# Designing a nanobody against Nocardia methionine--tRNA ligase

The surface that this nanobody covers on methionine--tRNA ligase from Nocardia is made of strands and loops, with a mix of nonpolar, polar and charged side chains. All structures and outcomes here are computed predictions, untested by experiment.

Target: MIEIDDFTKIDIRVGTVVECTEIAGSHSILRLTVDFGDGVSRTVLSGLKKLYSPADLLGYSFAFIVNLRPRVMMGQESQGMMLTIESDPPALLPVSPEIAPGSRLL

Starting nanobody: QVQLQESGGGLVQAGGSLRLSCAASGSIDNILRMGWYRQAPGKEREFVAAIRNDGSTRYADSVKGRFTISRDNAKNTVYLQMNSLKPEDTAVYYCAVLILDGFYEYYWGQGTQVTVSS

A model of the two together, with the target as the first chain:
């Protein structure tokens, strides 16, 4: 059980994927460049390569946790985490294109 | 950085059995789920079975009752016992590990061929 103050520590924002590339030497990781509005973008790594293609992600908006401690993988720093549905296979959770990048989730 | 070592694939006659193994090593402290997917030629990769860190299991309808997934937590190894094999089970079987360690990541094995002859 958590308190409401624990939840409010989590910063979740709408981001639009504006770039999606592979990382050399990785068969599982996609490198996303995610626009959060106001000239703010971040690199987000995701292990979805075998499940989804760039066409499934590029140009679409999703929810991201943006205040996790950055992690380095394959020489790349990941500055957030895309929220997905834990199903079999994992499902994407797209955000309507009318919603501005940078919008908070509550 | 997770490494997956699969074993146990091969050729078997219809009605036979195989047991697949997949050992995970490396940065594995935050494994949420281990499982198996398969891919037949010309088809998309499909879910077979998964086991969560709490021991709960899920199976694709096509394998339910014939396949059993289990996990040895001390060895970070997942097993797939495949009984009553059918020719339509022929595929490359991929171990899949879901880790949450600063981001969600699905790690995939190289795959092991399972061929079921009639």
């Amino acid at each position: 059980m958590i308190e409401i103050d624990d939840f409010t520590k989590i910063d979740i924002r709408v981001g639009t994927v504006v770039e999606c590339t592979e990382i050399a030497g990785s068969h599982s990781i996609l490198r996303l460049t995610v626009d959060f509005g106001d000239g703010v973008s971040r690199t987000v790594l995701s292990g979805l390569k075998k499940l989804y293609s760039p066409a499934d992600l590029l140009g679409y908006s999703f929810a991201f946790i943006v205040n996790l401690r950055p992690r380095v993988m394959m020489g790349q720093e990941s500055q957030g985490m895309m929220l997905t549905i834990e199903s079999d296979p994992p499902a994407l959770l797209p955000v309507s294109p009318e919603i501005a990048p940078g919008s908070r989730l509550l | 950085q997770v490494q997956l070592q699969e074993s146990g694939g091969g050729l078997v006659q219809a009605g036979g059995s195989l047991r697949l193994s997949c050992a995970a090593s490396g940065s594995i402290d935050n494994i949420l789920r281990m499982g198996w997917y398969r891919q037949a030629p010309g088809k998309e990769r499909e879910f077979v079975a998964a086991i969560r860190n709490d021991g709960s299991t899920r199976y694709a309808d096509s394998v339910k009752g014939r396949f059993t997934i289990s996990r040895d937590n001390a060895k970070n190894t997942v097993y797939l016992q495949m009984n009553s094999l059918k020719p339509e089970d022929t595929a490359v079987y991929y171990c899949a590990v879901l880790i949450l360690d600063g981001f969600y990541e699905y790690y995939w094995g190289q795959g092991t061929q399972v061929t079921v002859s009639s």

Each mutant is built on and compared with the reference, the best design so far. Residues belong to the binder unless marked as the target's. Numbering is sequential along each chain, and CDR1 to CDR3 are the nanobody's variable loops.

## G to E at position 102

G102 lies in CDR3, with unknown contacts because the starting design has no reliable placement on the target. Would an acidic side chain here disrupt binding?

Result: No, predicted binding looks undisturbed. Placement remains uncertain, and the starting design stays the reference.

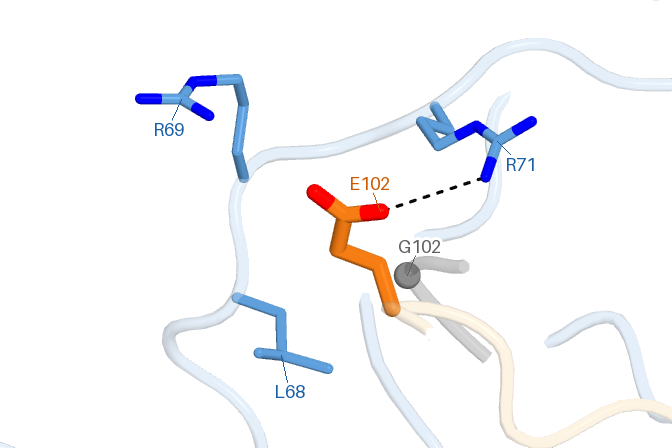
G to E at position 102, with the old residue gray, the new one orange and target L68, R69 and R71 blue. The close-ups each come from a single predicted structure, whose polar contacts are dashed; the text counts only contacts that most of the models share.

## Y to F at position 107

Y107 in CDR3 has no established partner. How would you describe the impact of removing its hydroxyl?

Result: Negligible, the prediction suggests. There is still no dependable interface to interpret, and Y107 stays.

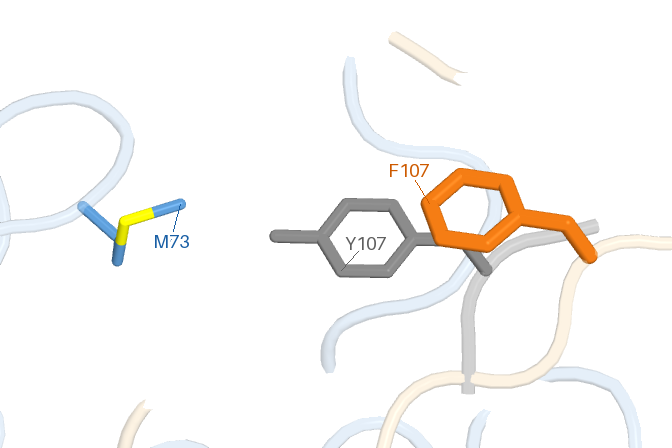
Y to F at position 107, with target M73.

## G to L at position 102

G102, still without known contacts, takes a branched nonpolar side chain. What is the consequence for binding?

Result: Predicted binding is about unaltered. Like glutamate, leucine fails to settle the nanobody in place and is not kept.

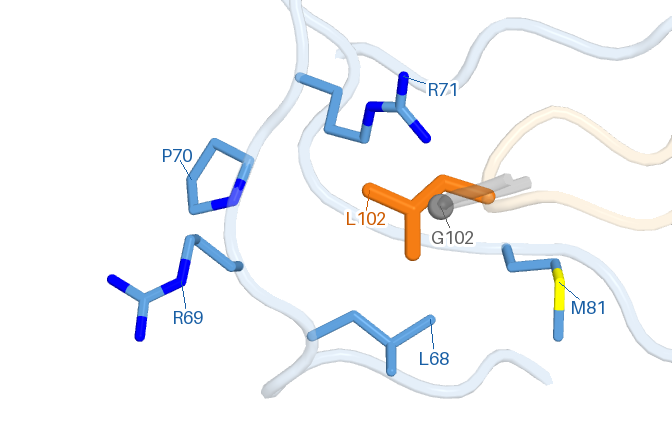
G to L at position 102, with target L68, R69, P70, R71 and M81.

## R to I at position 52, L to Y at 100, Y to H at 104

R52 in CDR2 and L100 and Y104 in CDR3 have no defined contacts. Are these substitutions expected to increase affinity?

Result: No; a decrease is expected. Neither design docks convincingly, so contacts cannot explain the decline.

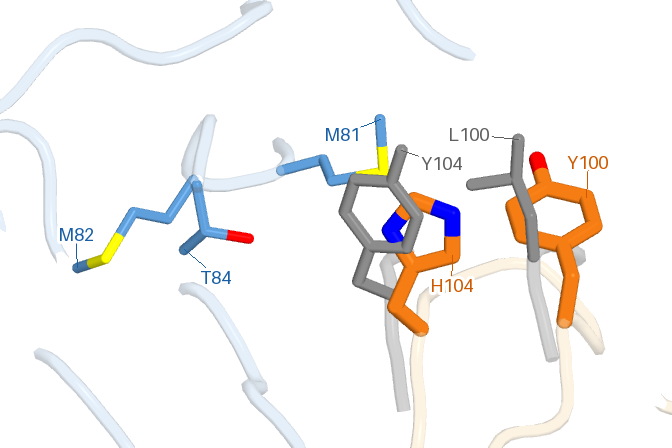
Y to H at position 104 and L to Y at 100, with target M81, M82 and T84.

## Y to F at position 106

Y106 in CDR3, also without known partners, loses its hydroxyl. How should this mutant rank against the reference?

Result: Far above it in predicted binding, making it the new reference. The nanobody now has a credible placement. F106 rests against target L51 and P90 and makes a backbone-to-backbone hydrogen bond with target G47. This nonpolar patch probably favors a plain ring, since burying a hydroxyl without a partner is costly.

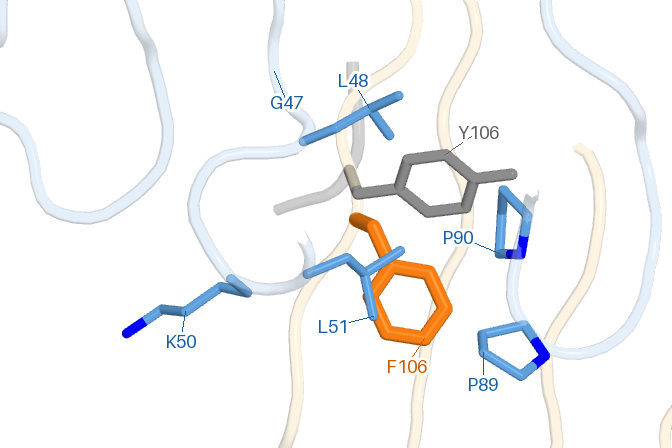
Y to F at position 106, with target residues including G47, L51 and P90.

## L to I at position 32, Y to N at 104

L32 in CDR1 makes no lasting contact. Y104 lies against target T84 and pairs its backbone with that of target G47. Would these substitutions disrupt binding?

Result: No, they greatly enhance predicted binding, and both are carried forward. I32 has no consistent partner, and N104 only grazes the target. F103 now bonds to the backbone of target G47, and R33 and R52 settle against target E86, although D101 loses its salt bridge to target R71. A smaller residue at 104 may let the loop reseat, but neither substitution is tested alone.

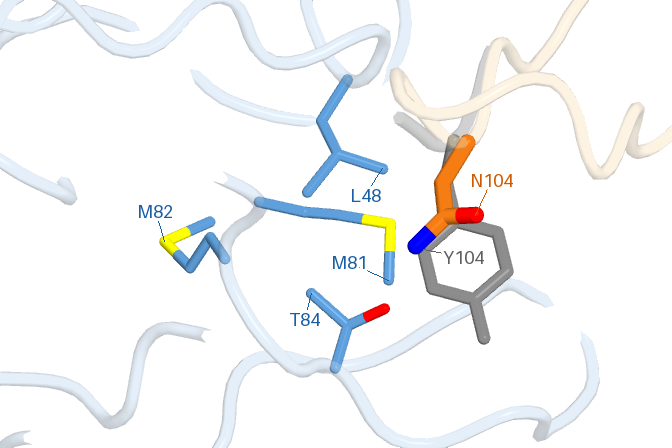
Y to N at position 104, with target L48, M81, M82 and T84.

## R to E at position 52, G to K at 102, E to L at 105

R52 forms a salt bridge with target E86, G102 brushes the surface around target R71, and E105 hydrogen-bonds to target S28. How would you describe the impact of replacing them?

Result: Strongly negative, by prediction. The mutant has no reliable placement. Like charges would meet at target E86 and R71, and leucine cannot make a side-chain hydrogen bond, so any of the three could contribute.

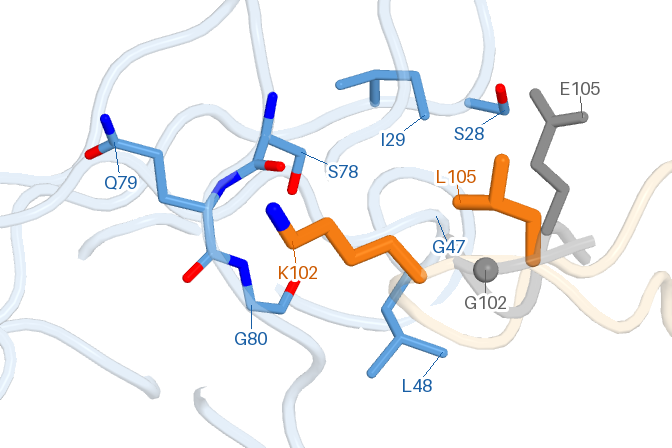
E to L at position 105 and G to K at 102, overlaid on the earlier design's pose, with target residues including S28, I29 and G80.

## L to T at position 98, D to V at 101, N to K at 104

In CDR3, L98 touches target P90, the backbone of D101 bonds to target R71, and N104 makes only light contact. What is the binding consequence of these substitutions?

Result: Greatly reduced predicted binding. K104 gains hydrogen bonds to target G47 and T84, and V101 leans on target R71. However, T98 nearly loses target P90, F103 loses its backbone bond, and R33 and R52 no longer pack against target E86. These losses seem to outweigh the gains.

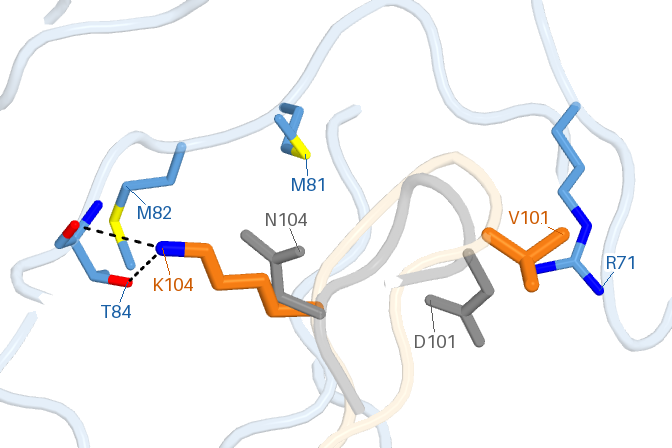
N to K at position 104 and D to V at 101, with target R71, M81, M82 and T84.

## D to E at position 29, N to D at 104

D29 in CDR1 forms a salt bridge with target R71, while N104 skims the area around target M81. Is this pair of substitutions expected to increase affinity?

Result: No; a decrease is expected. E29 loses the bridge despite keeping its charge, and D104 presses against the nonpolar target M81. Either the lost bridge or the poorly matched charge could be responsible.

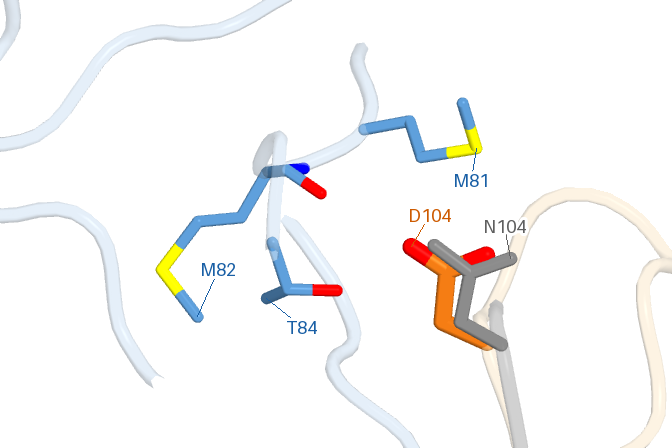
N to D at position 104, with target M81, M82 and T84.

## G to P at position 102, F to P at 103

G102 makes little contact, whereas F103 nestles among target I29, L45, R71, M73 and S78 and bonds to the backbone of target G47. Where should this double proline mutant rank?

Result: Far below the reference in predicted binding. P102 gains contact with target L68 and M81, but P103 covers less of the pocket, and the bond to target G47 passes to N104. Proline lacks both an aromatic ring and a backbone NH, and two together may also overconstrain the loop.

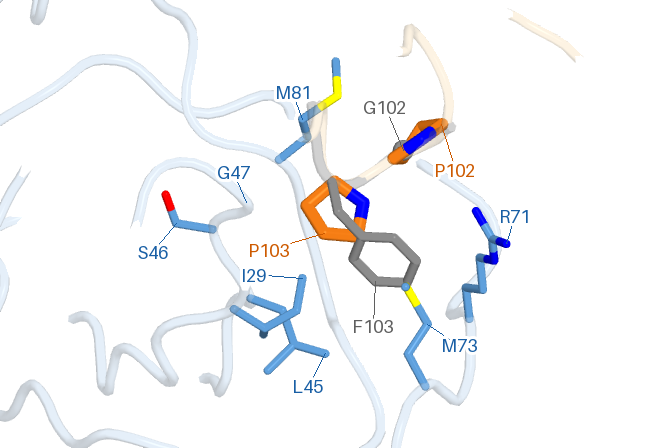
F to P at position 103 and G to P at 102, with target residues including L45, G47 and M73.

## R to L at position 52, E to D at 105

R52 pairs with target E86, and E105 bonds to target S28 while touching target I29 and G47. Would these substitutions disrupt binding?

Result: Yes, predicted binding is severely disrupted. L52 hardly reaches target E86, and R33 loses its bridge there too. The shorter D105 bonds to the backbone of target G47 instead of target S28. Lost charge pairing is a plausible cause, though its effect is not isolated.

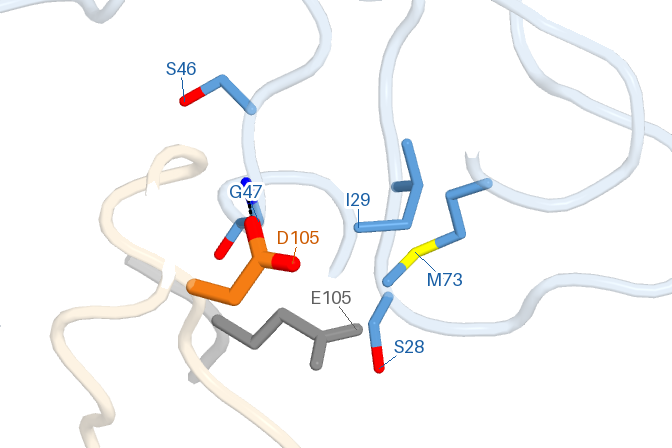
E to D at position 105, with target residues including S28, I29 and G47.

## D to N at position 101, E to Q at 105, Y to D at 107

D101 bonds through its backbone to target R71, while E105 and Y107 both hydrogen-bond to target S28. How would you describe the impact of these substitutions?

Result: Positive, the prediction suggests, and this mutant becomes the reference. N101 and Q105 preserve the earlier bonds, although F103 loses touch with target I29. D107 stays against target S28 and adds a salt bridge with target K50. That bridge may explain the gain, but neutralizing the other two acids could also help.

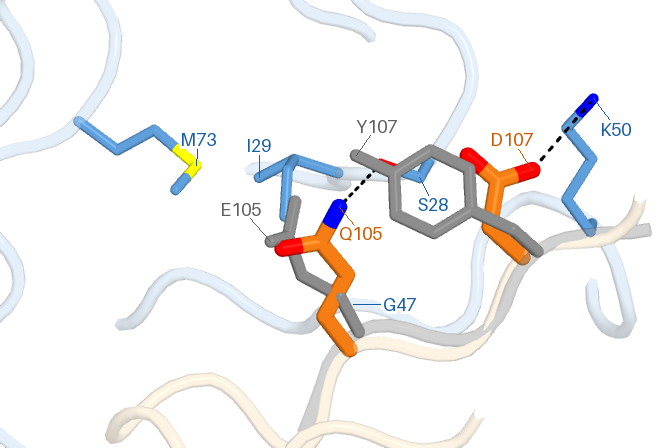
E to Q at position 105 and Y to D at 107, with target residues including S28 and K50.

## N to Y at position 101

The backbone of N101 hydrogen-bonds to target R71. What is the binding consequence of a tyrosine here?

Result: Reduced predicted binding. Y101 lies against target R71 and M73, but its backbone bond is gone, as is the one between F103 and target G47. The bulky ring probably shifts the loop.

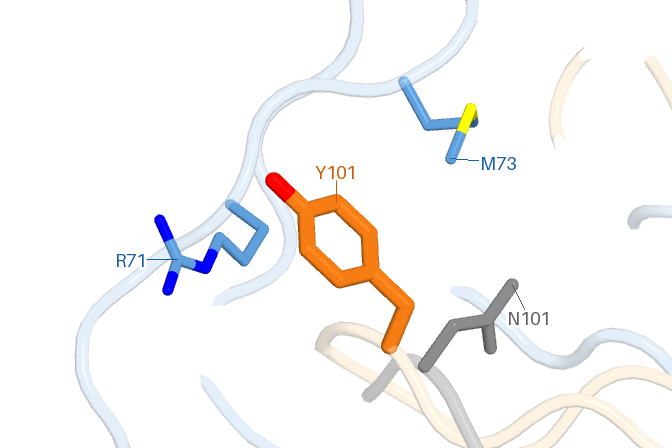
N to Y at position 101, with target R71 and M73.

## I to L at position 32, F to P at 103

I32 just reaches target E86, while F103 sits among target L45, R71, M73 and S78. Are these substitutions expected to increase affinity?

Result: No; a large decrease is expected. P103 retains only target L45 and M73 and loses the bond to target G47. Its neighbors N104 and Q105 lose their bonds to target M82 and S28. Proline is the likelier cause, although L32 may contribute.

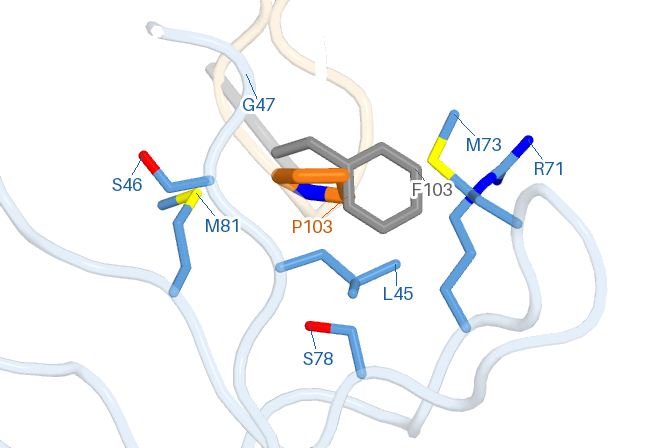
F to P at position 103, with target residues including L45, G47, M73 and S78.

## F to P at position 103, F to Y at 106, D to Y at 107

F103 and F106 occupy their respective patches and both bond to target G47, while D107 pairs with target K50. How should this mutant rank?

Result: Far below the reference in predicted binding, with no dependable placement. Disturbing both aromatic contacts and a salt bridge probably leaves too little to hold CDR3.

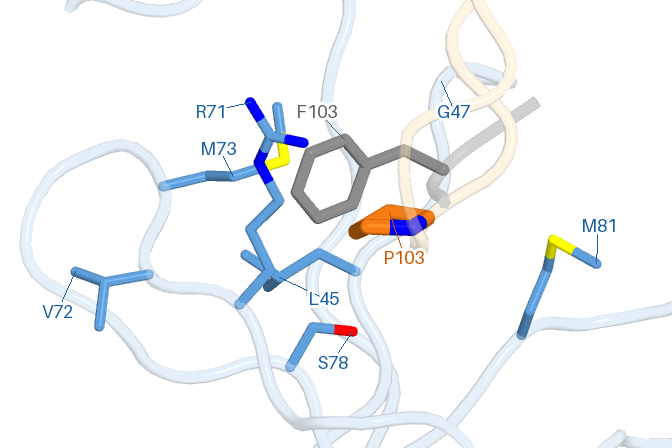
F to P at position 103, with target residues including L45, R71 and M73.

## L to P at position 98, G to W at 102, F to Y at 106

L98 touches target E86 and P90, G102 grazes target R71, G80 and M81, and F106 rests on target L51 and P90. Would replacing them disrupt binding?

Result: Yes, predicted binding is severely disrupted, and no clear docking remains. Proline may distort the loop's base, tryptophan may crowd its turn, and tyrosine restores the hydroxyl whose removal helped earlier.

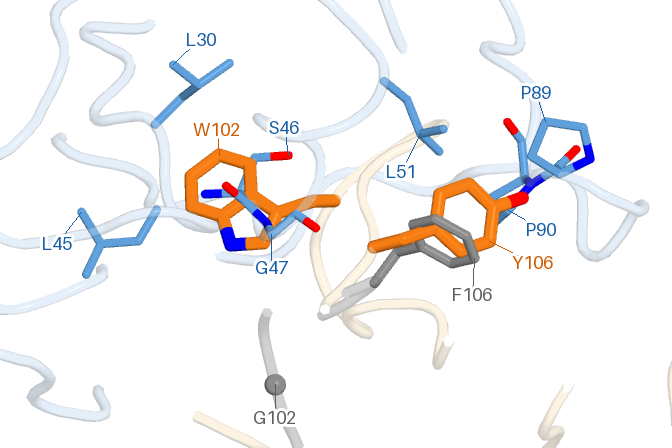
G to W at position 102 and F to Y at 106, overlaid on the earlier design's pose, with target residues including L45, L51 and P90.

## F to V at position 103, F to M at 106, D to S at 107

F103 reaches target L45, R71, M73 and S78, F106 covers target L51 and P90, and D107 bridges to target K50. How would you describe the impact of these substitutions?

Result: Strongly negative, by prediction. Both backbone bonds to target G47 survive, but V103 loses target R71 and S78, M106 loses target L51, and S107 has no lasting partner. Backbone pairing alone appears insufficient.

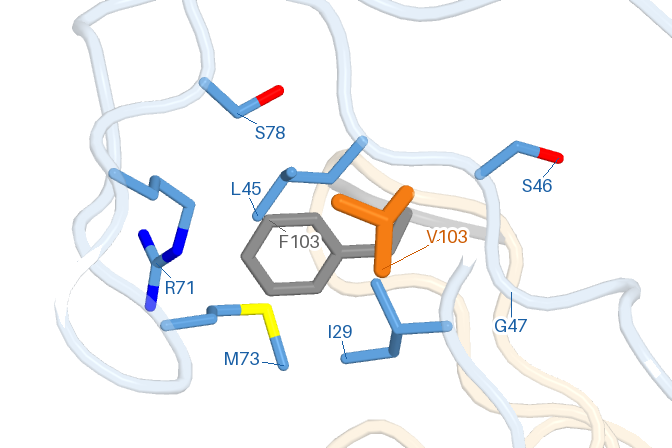
F to V at position 103, with target residues including L45, S46, G47 and M73.

## G to Y at position 102

G102 lightly touches target R71, G80 and M81. What is the binding consequence of an aromatic side chain here?

Result: Reduced predicted binding. Y102 lies against target L68, R71 and M73, but N101 loses its bond to target R71 and F103 loses its packing there. The ring seems to gain contacts at its neighbors' expense.

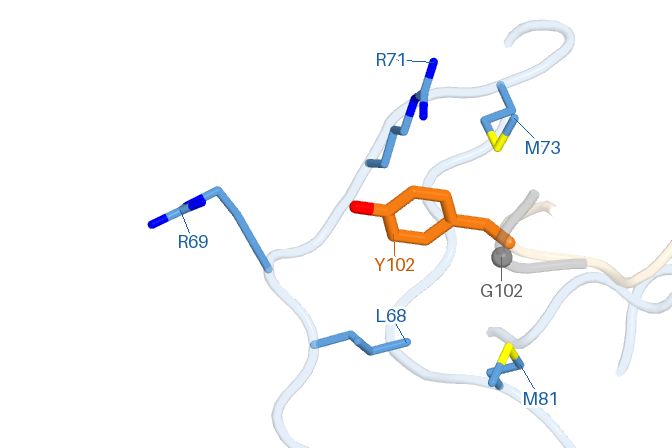
G to Y at position 102, with target L68, R69, R71, M73 and M81.

## R to G at position 33, F to V at 103, D to G at 107

R33 in CDR1 forms salt bridges with target E86 and D88, F103 fills the pocket by target M73, and D107 pairs with target K50. Are these substitutions expected to increase affinity?

Result: No; a large decrease is expected. Placement becomes uncertain, probably because glycines cannot form the salt bridges and valine underfills the pocket.

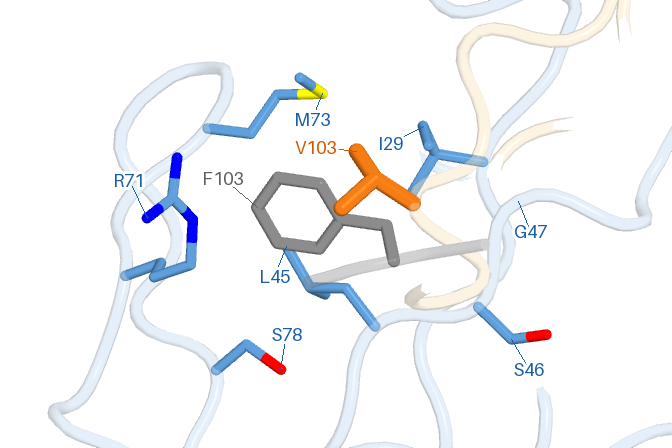
F to V at position 103, overlaid on the earlier design's pose, with target residues including L45, R71 and M73.

## The overall best design

The best design carries L to I at position 32, D to N at 101, Y to N at 104, E to Q at 105, Y to F at 106 and Y to D at 107. Its interface is modelled with confidence, and its predicted binding is far better than that of the starting nanobody.

Final sequence: QVQLQESGGGLVQAGGSLRLSCAASGSIDNIIRMGWYRQAPGKEREFVAAIRNDGSTRYADSVKGRFTISRDNAKNTVYLQMNSLKPEDTAVYYCAVLILNGFNQFDWGQGTQVTVSS

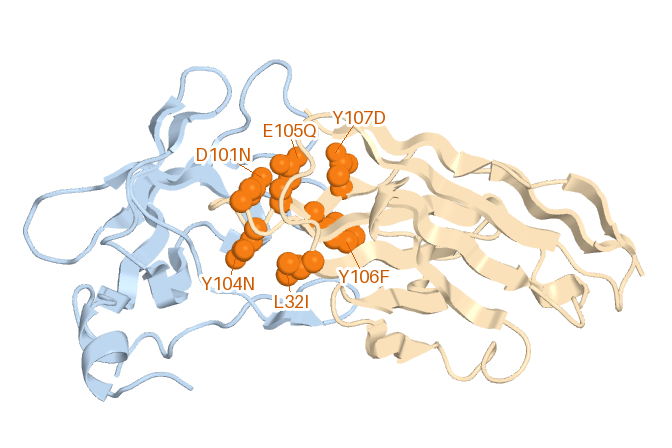
The final complex, with the target pale blue, the binder pale orange and the side chains that differ from the start as orange spheres.

## What this target wants from a binder

The predictions favor a CDR3 that pairs its backbone with target G47 and presents two phenylalanines: F103 among target L45, R71, M73 and S78, and F106 on target L51 and P90. The preference for F over Y at 106 is the only gain traced to a single substitution.

Around these rings, they favor nonpolar L98 against target P90, glycine at 102, and neutral polar residues at 101, 104 and 105, which bond to target R71, M82 and S28 respectively. Complementary charges complete the modelled interface, with D107 facing target K50, and R33, R52 and R58 facing the acidic patch of target E86 and D88. Framework residues Y37, F47 and W108 add aromatic packing.

The predictions disfavor tyrosine at 101 or 102, where added packing comes with lost backbone bonds. Less directly, since the evidence comes from combined substitutions, they also argue against proline or valine at 103, a charge at 104, and removing the arginines at 33 and 52.